The target was a bacterial nitroreductase family deazaflavin-dependent oxidoreductase.

Target sequence: MRMTNQTIHQHTGDDFCYLTTTGRVTGRPHEIEIWFALHENMLYMLSGGREKSDWVKNLQKNPQVRVRFGGETLQGHARIVTDEGEDALARRIVVAKYQPRGTDDLTEWGRTSLAVAVDMAG

Starting nanobody (both chains numbered sequentially): QVQLQESGGGLVQPGGSLRLSCSASGSNFDALKMGWYRQALGKQRELVANIFSSGGTKYIDSVKGRFTISRDNAKNMVYLQMNSLKPEDTAVYFCNAVDLNRPGLNEDDGYWGQGTQVTVSS

The two are predicted to dock like this:
Amino acid sequence: MRMTNQTIHQHTGDDFCYLTTTGRVTGRPHEIEIWFALHENMLYMLSGGREKSDWVKNLQKNPQVRVRFGGETLQGHARIVTDEGEDALARRIVVAKYQPRGTDDLTEWGRTSLAVAVDMAG
Amino acid sequence: QVQLQESGGGLVQPGGSLRLSCSASGSNFDALKMGWYRQALGKQRELVANIFSSGGTKYIDSVKGRFTISRDNAKNMVYLQMNSLKPEDTAVYFCNAVDLNRPGLNEDDGYWGQGTQVTVSS
Repeated sequence: MRMTNQTIHQHTGDDFCYLTTTGRVTGRPHEIEIWFALHENMLYMLSGGREKSDWVKNLQKNPQVRVRFGGETLQGHARIVTDEGEDALARRIVVAKYQPRGTDDLTEWGRTSLAVAVDMAG
Repeated sequence: QVQLQESGGGLVQPGGSLRLSCSASGSNFDALKMGWYRQALGKQRELVANIFSSGGTKYIDSVKGRFTISRDNAKNMVYLQMNSLKPEDTAVYFCNAVDLNRPGLNEDDGYWGQGTQVTVSS
């Protein structure tokens, strides 16, 4: 079922979404609280642990994920961003969203993290 | 939740060395940025060094060349090797962990240990 832009856009300003991946060993759902930015129907996240983070390892084995915004849970298809232009966009919009919300410098985190996209249009 | 436990503080002569250790539990260590902060009497807590799971490090200028932060991901440990200690290094040293899925907006964000006293005096 396709998700409406109206549902996603209501949450663009939220501090967190909750990403559920399927445990690669256990097969059980694993939910994390995570920063995100939305561009069209694509949800972008940065993994500071890169490919070593459990949620990244999980989505590499099973890219079907769930994303919860407030009380609403939506399906998505996750992938590591490999296109150079999309990679730059993901880093830019995530850092731009959170940098003005506090005093910490996010430059190094933005530069060194792994960009992950979740296609919410599916 | 992440739980942090520091050790290795103490009294040392100027020019001496100490090695601080911090154990972390309760979360995927590979998703954590680890760091050391210090707070001298009557001063604000300040960054000393941090280390990303990727191995990238950052130091304040006053400790560069004297202090080395390192991590052992297999043991969930972070270390601060402090050489050529000066009286100005006297402070309570705190271990800090930040979840790199949502690194936090302000200096007080993340998880903190209780601190270990380092005193450099003749």

All structures and effects on binding described here were computed, not measured.

The first mutant, p.Arg102Thr with p.Pro103Leu, was predicted to bind far more weakly than the starting nanobody, which remained the reference. In the binder's CDR3, Arg102 had formed a salt bridge with target Glu33 and lain against Phe16 and Trp35, while Pro103 touched target Trp35 and Trp109. The mutant could not be placed reliably, perhaps because it lacked both the charge and the rigid ring.

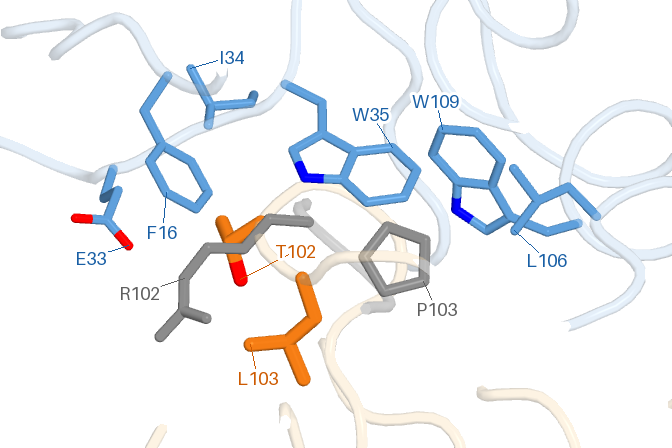
p.Arg102Thr and p.Pro103Leu overlaid on the earlier pose near target Glu33, Trp35 and Trp109, with old side chains gray, new ones orange and target residues blue. Each close-up shows one of several predicted models, with close polar atoms joined by dashes; some don't hold up in repeat predictions, and the text doesn't count them.

Combining p.Gly56Ser and p.Leu105Tyr gave a better predicted binder, which became the reference. In CDR2, Ser56 hydrogen-bonded to target Glu108, where glycine had made no lasting contact. Tyr105 kept leucine's packing against target Trp35, Tyr98 and Arg101 and its backbone bonds to Thr103 and Asp104, adding contact with Gly102 and a hydrogen bond to Asp15. Either new hydroxyl may have helped.

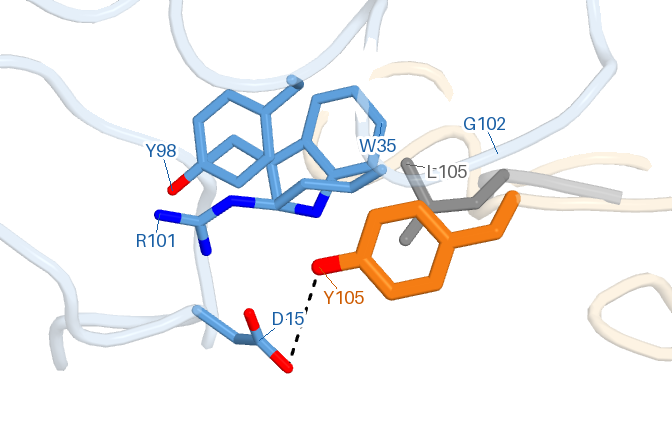
p.Leu105Tyr with target Asp15, Trp35, Tyr98 and Arg101.

Together, p.Ser53Tyr, p.Val98Arg, p.Leu100Glu and p.Asn106Thr were computed to be highly favorable, and all were carried forward. Binder Tyr53 traded serine's hydrogen bond to the target Gly48 backbone for packing on Gly49 and Lys52. Arg98 formed a salt bridge with target Asp104, where valine had lacked a steady partner. Glu100 preserved leucine's contacts with target Gly48 and Trp109, and Thr106 stayed peripheral. In CDR1, Asp30 gained hydrogen bonds to target Ser53 and Trp55. The new charge pair plausibly contributed, but was not tested alone.

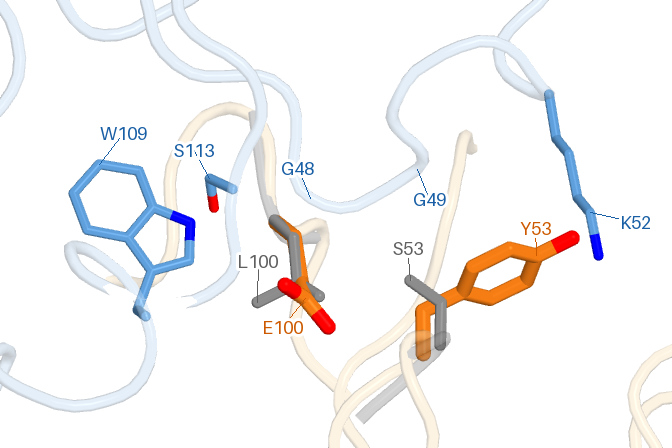
p.Leu100Glu and p.Ser53Tyr with target Gly48, Gly49, Lys52 and Trp109.

A mutant bearing p.Ser54Arg and p.Glu107Trp was expected to be a much weaker binder and was discarded. Where serine had only grazed target Thr112, Arg54 hydrogen-bonded to it, but also approached the like-charged target Arg50. Trp107 lost glutamate's backbone bond to target Asp104. Repulsion and lost bonds may have outweighed the new contacts.

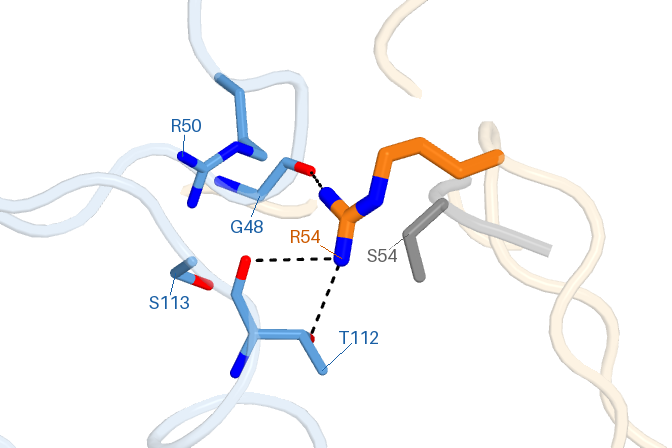
p.Ser54Arg with target Arg50 and Thr112.

With p.Arg102Pro and p.Pro103Ser, the nanobody was far less likely to bind, by the model, so the reference stood. No trustworthy pose emerged. Shifting the proline along the loop removed the charge facing target Glu33 and the ring lying against Trp35 and Trp109, and may have reshaped the backbone.

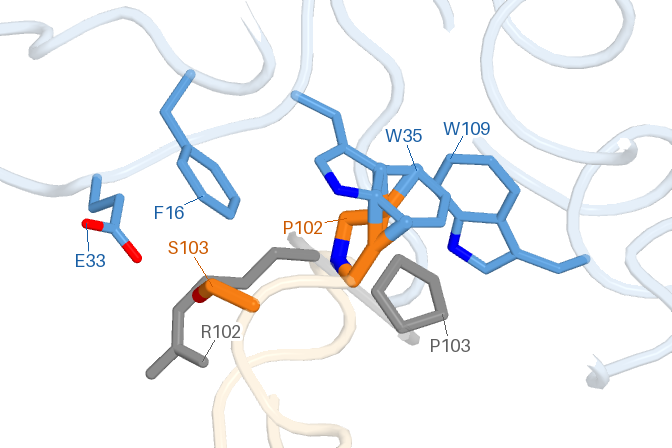
p.Arg102Pro and p.Pro103Ser with target Phe16, Glu33, Trp35 and Trp109.

The combination of p.Asp30Glu, p.Phe52His and p.Glu107Asp was computed to be strongly unfavorable and was dropped. Glu30 lost aspartate's bonds to target Ser53 and Trp55. The smaller, more polar His52 did not maintain phenylalanine's packing on target Glu108 and Trp109. Asp107 sat close to target Asp104, replacing a backbone bond with probable repulsion.

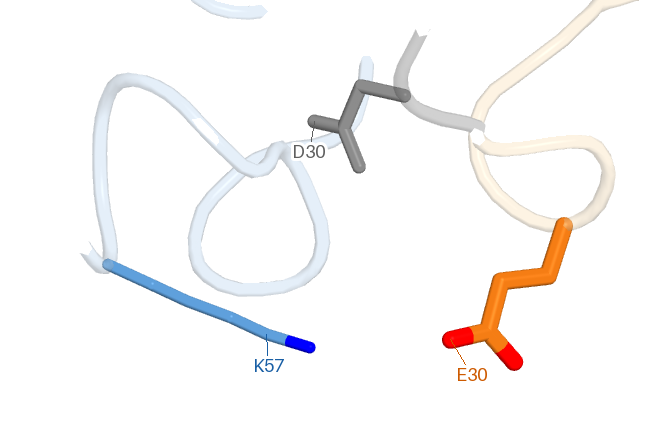
p.Asp30Glu near target Lys57, with the old binder overlaid on the new pose.

Introducing p.Asp30Asn and p.Glu100Lys produced a far poorer predicted binder, also set aside. Asp30 had bonded to target Ser53 and Trp55, and Glu100 had rested on Gly48 and Trp109. Both mutations made the binder more positive near a loop bearing target Arg50 and Lys52, though without a dependable pose, repulsion remained a guess.

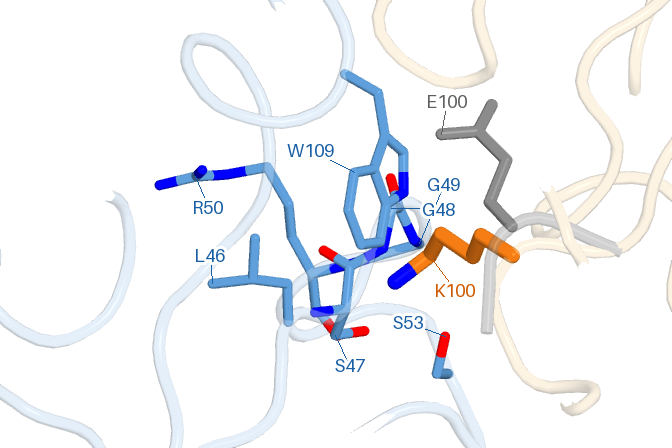
p.Glu100Lys overlaid on the earlier pose near target Gly48, Arg50 and Trp109.

The pair p.Tyr53Asn and p.Glu107Leu was predicted to bind much more weakly and was not kept. The reference had used Tyr53 to cover target Gly49 and Lys52, and Glu107 for a backbone bond to target Asp104. The mutant's placement was too uncertain to show which change mattered.

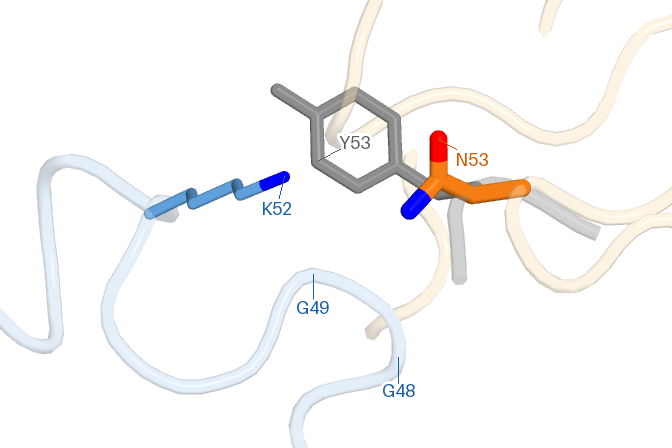
p.Tyr53Asn with target Gly48, Gly49 and Lys52.

Next came p.Glu100Tyr with p.Tyr105Val, expected to be a far weaker binder and rejected. No reliable complex was obtained. Short, branched valine could not supply Tyr105's hydrogen bond to target Asp15 and probably reached less of Trp35, Tyr98 and Arg101. A ring at binder position 100 may also have crowded target Gly48 and Trp109.

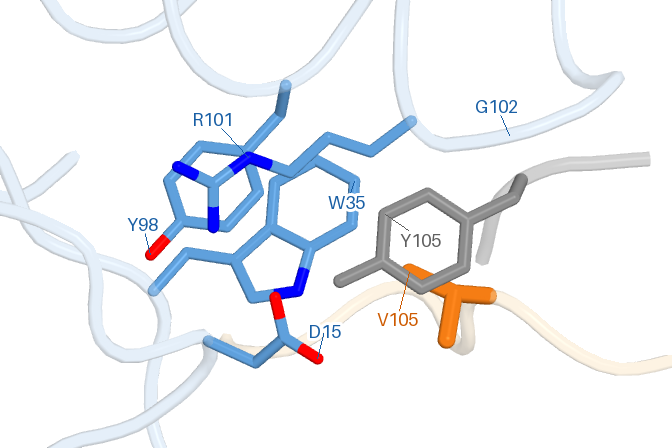
p.Tyr105Val with target Asp15, Trp35, Tyr98 and Arg101.

By the model, p.Arg102Asp plus p.Pro103Leu made binding much less likely, leaving the reference unchanged. The pose was again uncertain. In the original arrangement, aspartate would have faced target Glu33 with a like charge, while leucine would have removed the rigid ring beside target Trp35 and Trp109.

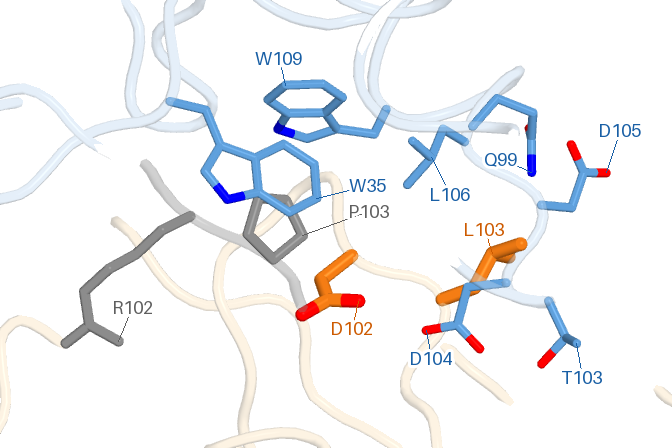
p.Pro103Leu and p.Arg102Asp overlaid on the earlier pose near target Trp35, Asp104 and Trp109.

The mutations p.Phe52Arg, p.Ser56Met, p.Glu100Asn and p.Arg102His yielded a much poorer predicted binder, and none was retained. Arg52 and Met56 only brushed target Glu108, giving up the aromatic packing and the hydroxyl bond. Asn100 gained a backbone bond to target Gly48 but stopped packing on Trp109. His102 still lay against target Phe16 and Trp35, yet offered Glu33 a hydrogen bond in place of a salt bridge.

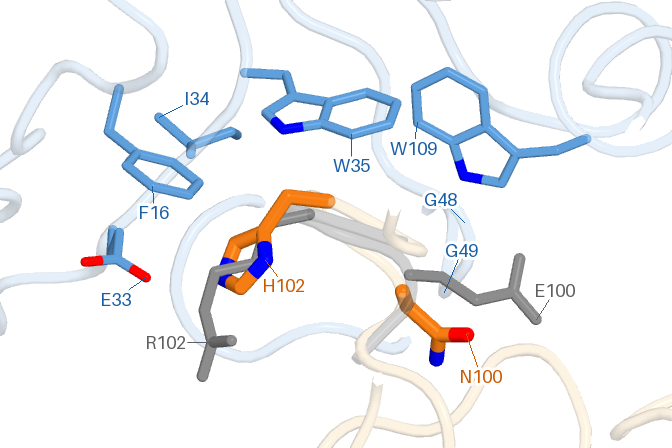
p.Glu100Asn and p.Arg102His with target Glu33, Trp35, Gly48 and Trp109.

A mutant carrying p.Ser56Asp, p.Arg102Gly and p.Gly104Ser was computed to be very unfavorable and was abandoned. It had no convincing pose. Aspartate put a negative charge where Ser56 had bonded to target Glu108, and glycine removed the whole side chain that had paired with target Glu33. Binder Gly104 had made only glancing contacts, so serine's effect was unclear.

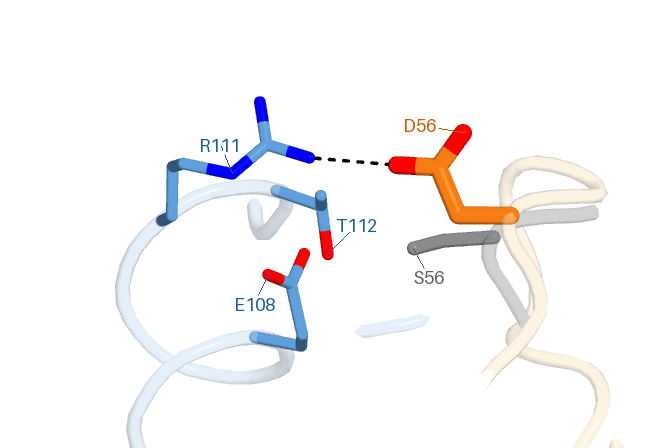
p.Ser56Asp with target Glu108, Arg111 and Thr112.

With p.Lys58Leu and p.Arg102Met, the nanobody was predicted to bind far more weakly, and the reference held. Leu58 touched target Asp105 but lost lysine's salt bridge to it. Met102 preserved the packing on target Phe16, Glu33 and Trp35, likewise without the salt bridge. Binder Asp30 lost its hydrogen bonds, while Lys33 gained a salt bridge to target Asp104. Packing apparently could not replace charge at one or both mutated sites.

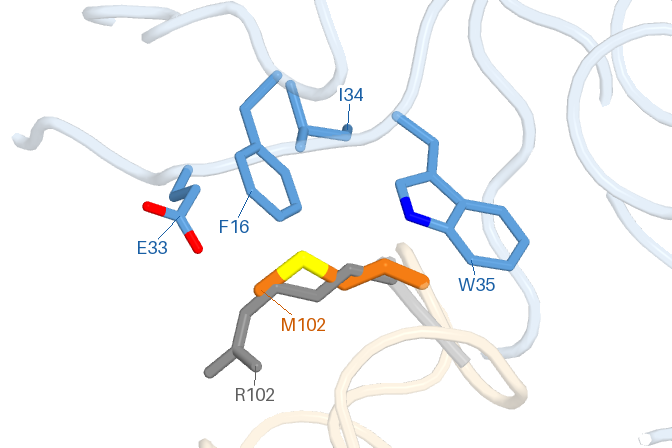
p.Arg102Met with target Phe16, Glu33 and Trp35.

Combining p.Asp30Glu, p.Tyr53Trp and p.Arg98Pro left a mutant expected to be a much weaker binder, which was passed over. The pose shifted. Glu30 found no steady partner, Trp53 left target Gly49 and Lys52, and Pro98 gave up the salt bridge to target Asp104. Binder Lys33 paired with that aspartate instead, but Phe52 and Glu100 both came away from target Trp109.

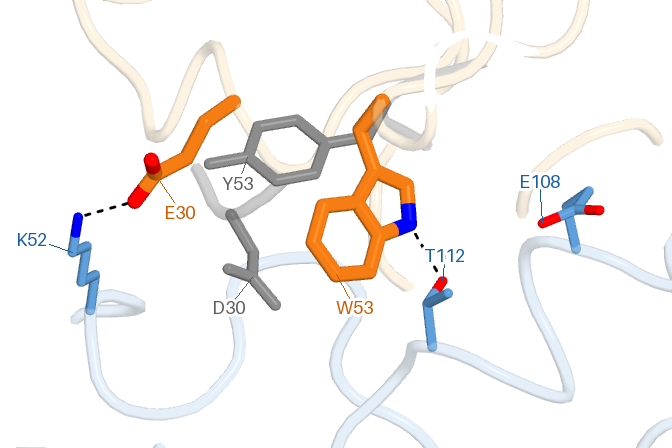
p.Tyr53Trp and p.Asp30Glu near target Lys52, Glu108 and Thr112, with the old binder overlaid on the new pose.

The mutant with p.Asn101Phe and p.Pro103Val was far less likely to bind, by the model, and went no further. Asn101 had touched target Ile34 and hydrogen-bonded to Trp55 and the Trp35 backbone. A bulky, nonpolar ring probably suited that site poorly, and valine removed the proline against target Trp35 and Trp109, but no dependable pose supported either explanation.

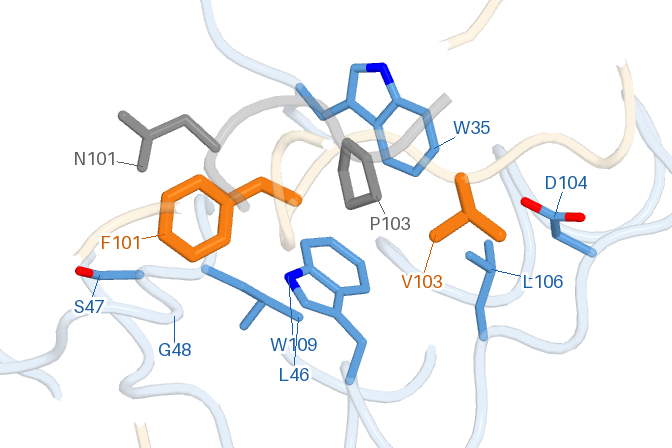
p.Asn101Phe and p.Pro103Val overlaid on the earlier pose near target Trp35, Leu46 and Trp109.

Applying p.Phe52Arg, p.Tyr53Asn, p.Ser56His and p.Thr106Ile gave a far poorer predicted binder that did not displace the reference. It could not be positioned with confidence. Three mutations replaced CDR2 side chains that had met target Gly49, Lys52, Glu108 and Trp109, making them likelier causes than the change at peripheral Thr106.

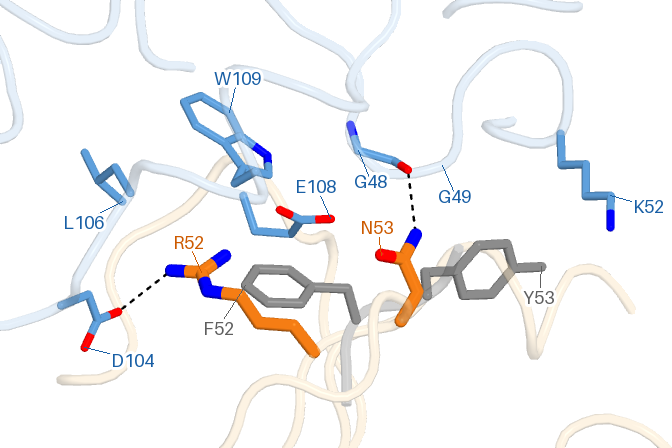
p.Phe52Arg and p.Tyr53Asn with target Gly49, Lys52, Glu108 and Trp109.

The set p.Asp30Glu, p.Ala31Asp and p.Tyr53Ala was predicted to bind more tightly and became the reference. Glu30 gave up aspartate's hydrogen bonds and packed on target Lys52. Asp31 took over the bond to target Ser53, where alanine had only grazed Gly48 and Gly49. Ala53 settled against target Gly48, and binder Tyr105 regained contact with target Gly102. Since p.Asp30Glu had also appeared in unfavorable mutants, its effect probably depended on its companions.

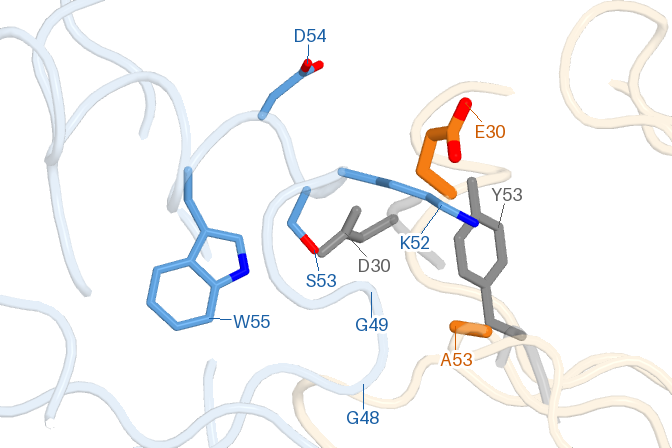
p.Tyr53Ala and p.Asp30Glu with target Gly48, Lys52, Ser53 and Trp55.

This mutant was the best overall, a far better predicted binder than the starting nanobody, with a confidently modelled interface.

Final sequence: QVQLQESGGGLVQPGGSLRLSCSASGSNFEDLKMGWYRQALGKQRELVANIFASGSTKYIDSVKGRFTISRDNAKNMVYLQMNSLKPEDTAVYFCNARDENRPGYTEDDGYWGQGTQVTVSS

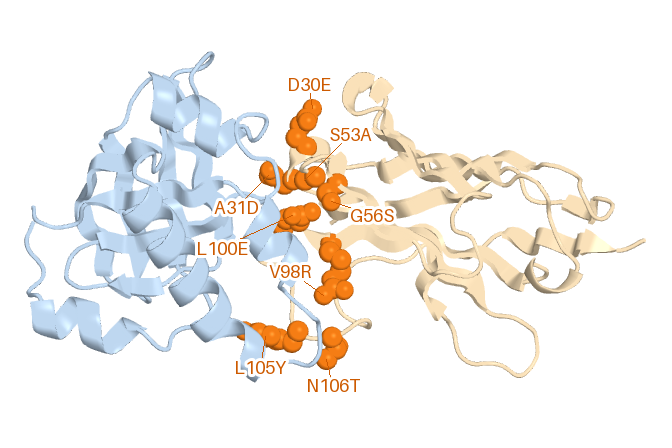
The final complex, with the target pale blue, the binder pale orange and side chains differing from the start as orange spheres.

The predictions favored a CDR3 with arginines at 98 and 102 for target Asp104 and Glu33, a small polar Asn101 for target Trp55, Pro103 against target Trp35 and Trp109, and Tyr105 spanning target Trp35, Tyr98, Arg101 and Asp15. Leucine and glutamate both fitted binder position 100. In CDR2, they favored aromatic Phe52 against target Trp109 and Glu108, the Ser56 hydroxyl bonded to that glutamate, and Lys58 nearby, while position 53 accepted tyrosine or alanine in different settings. CDR1 was best served by acidic side chains near target Lys52 and Ser53.

The predictions argued against replacing binder Arg102, Pro103 or Phe52, and against placing positive charge near target Arg50 or negative charge against target Asp104 and Glu108. Because every mutant combined several mutations, these preferences remained inferences about individual positions.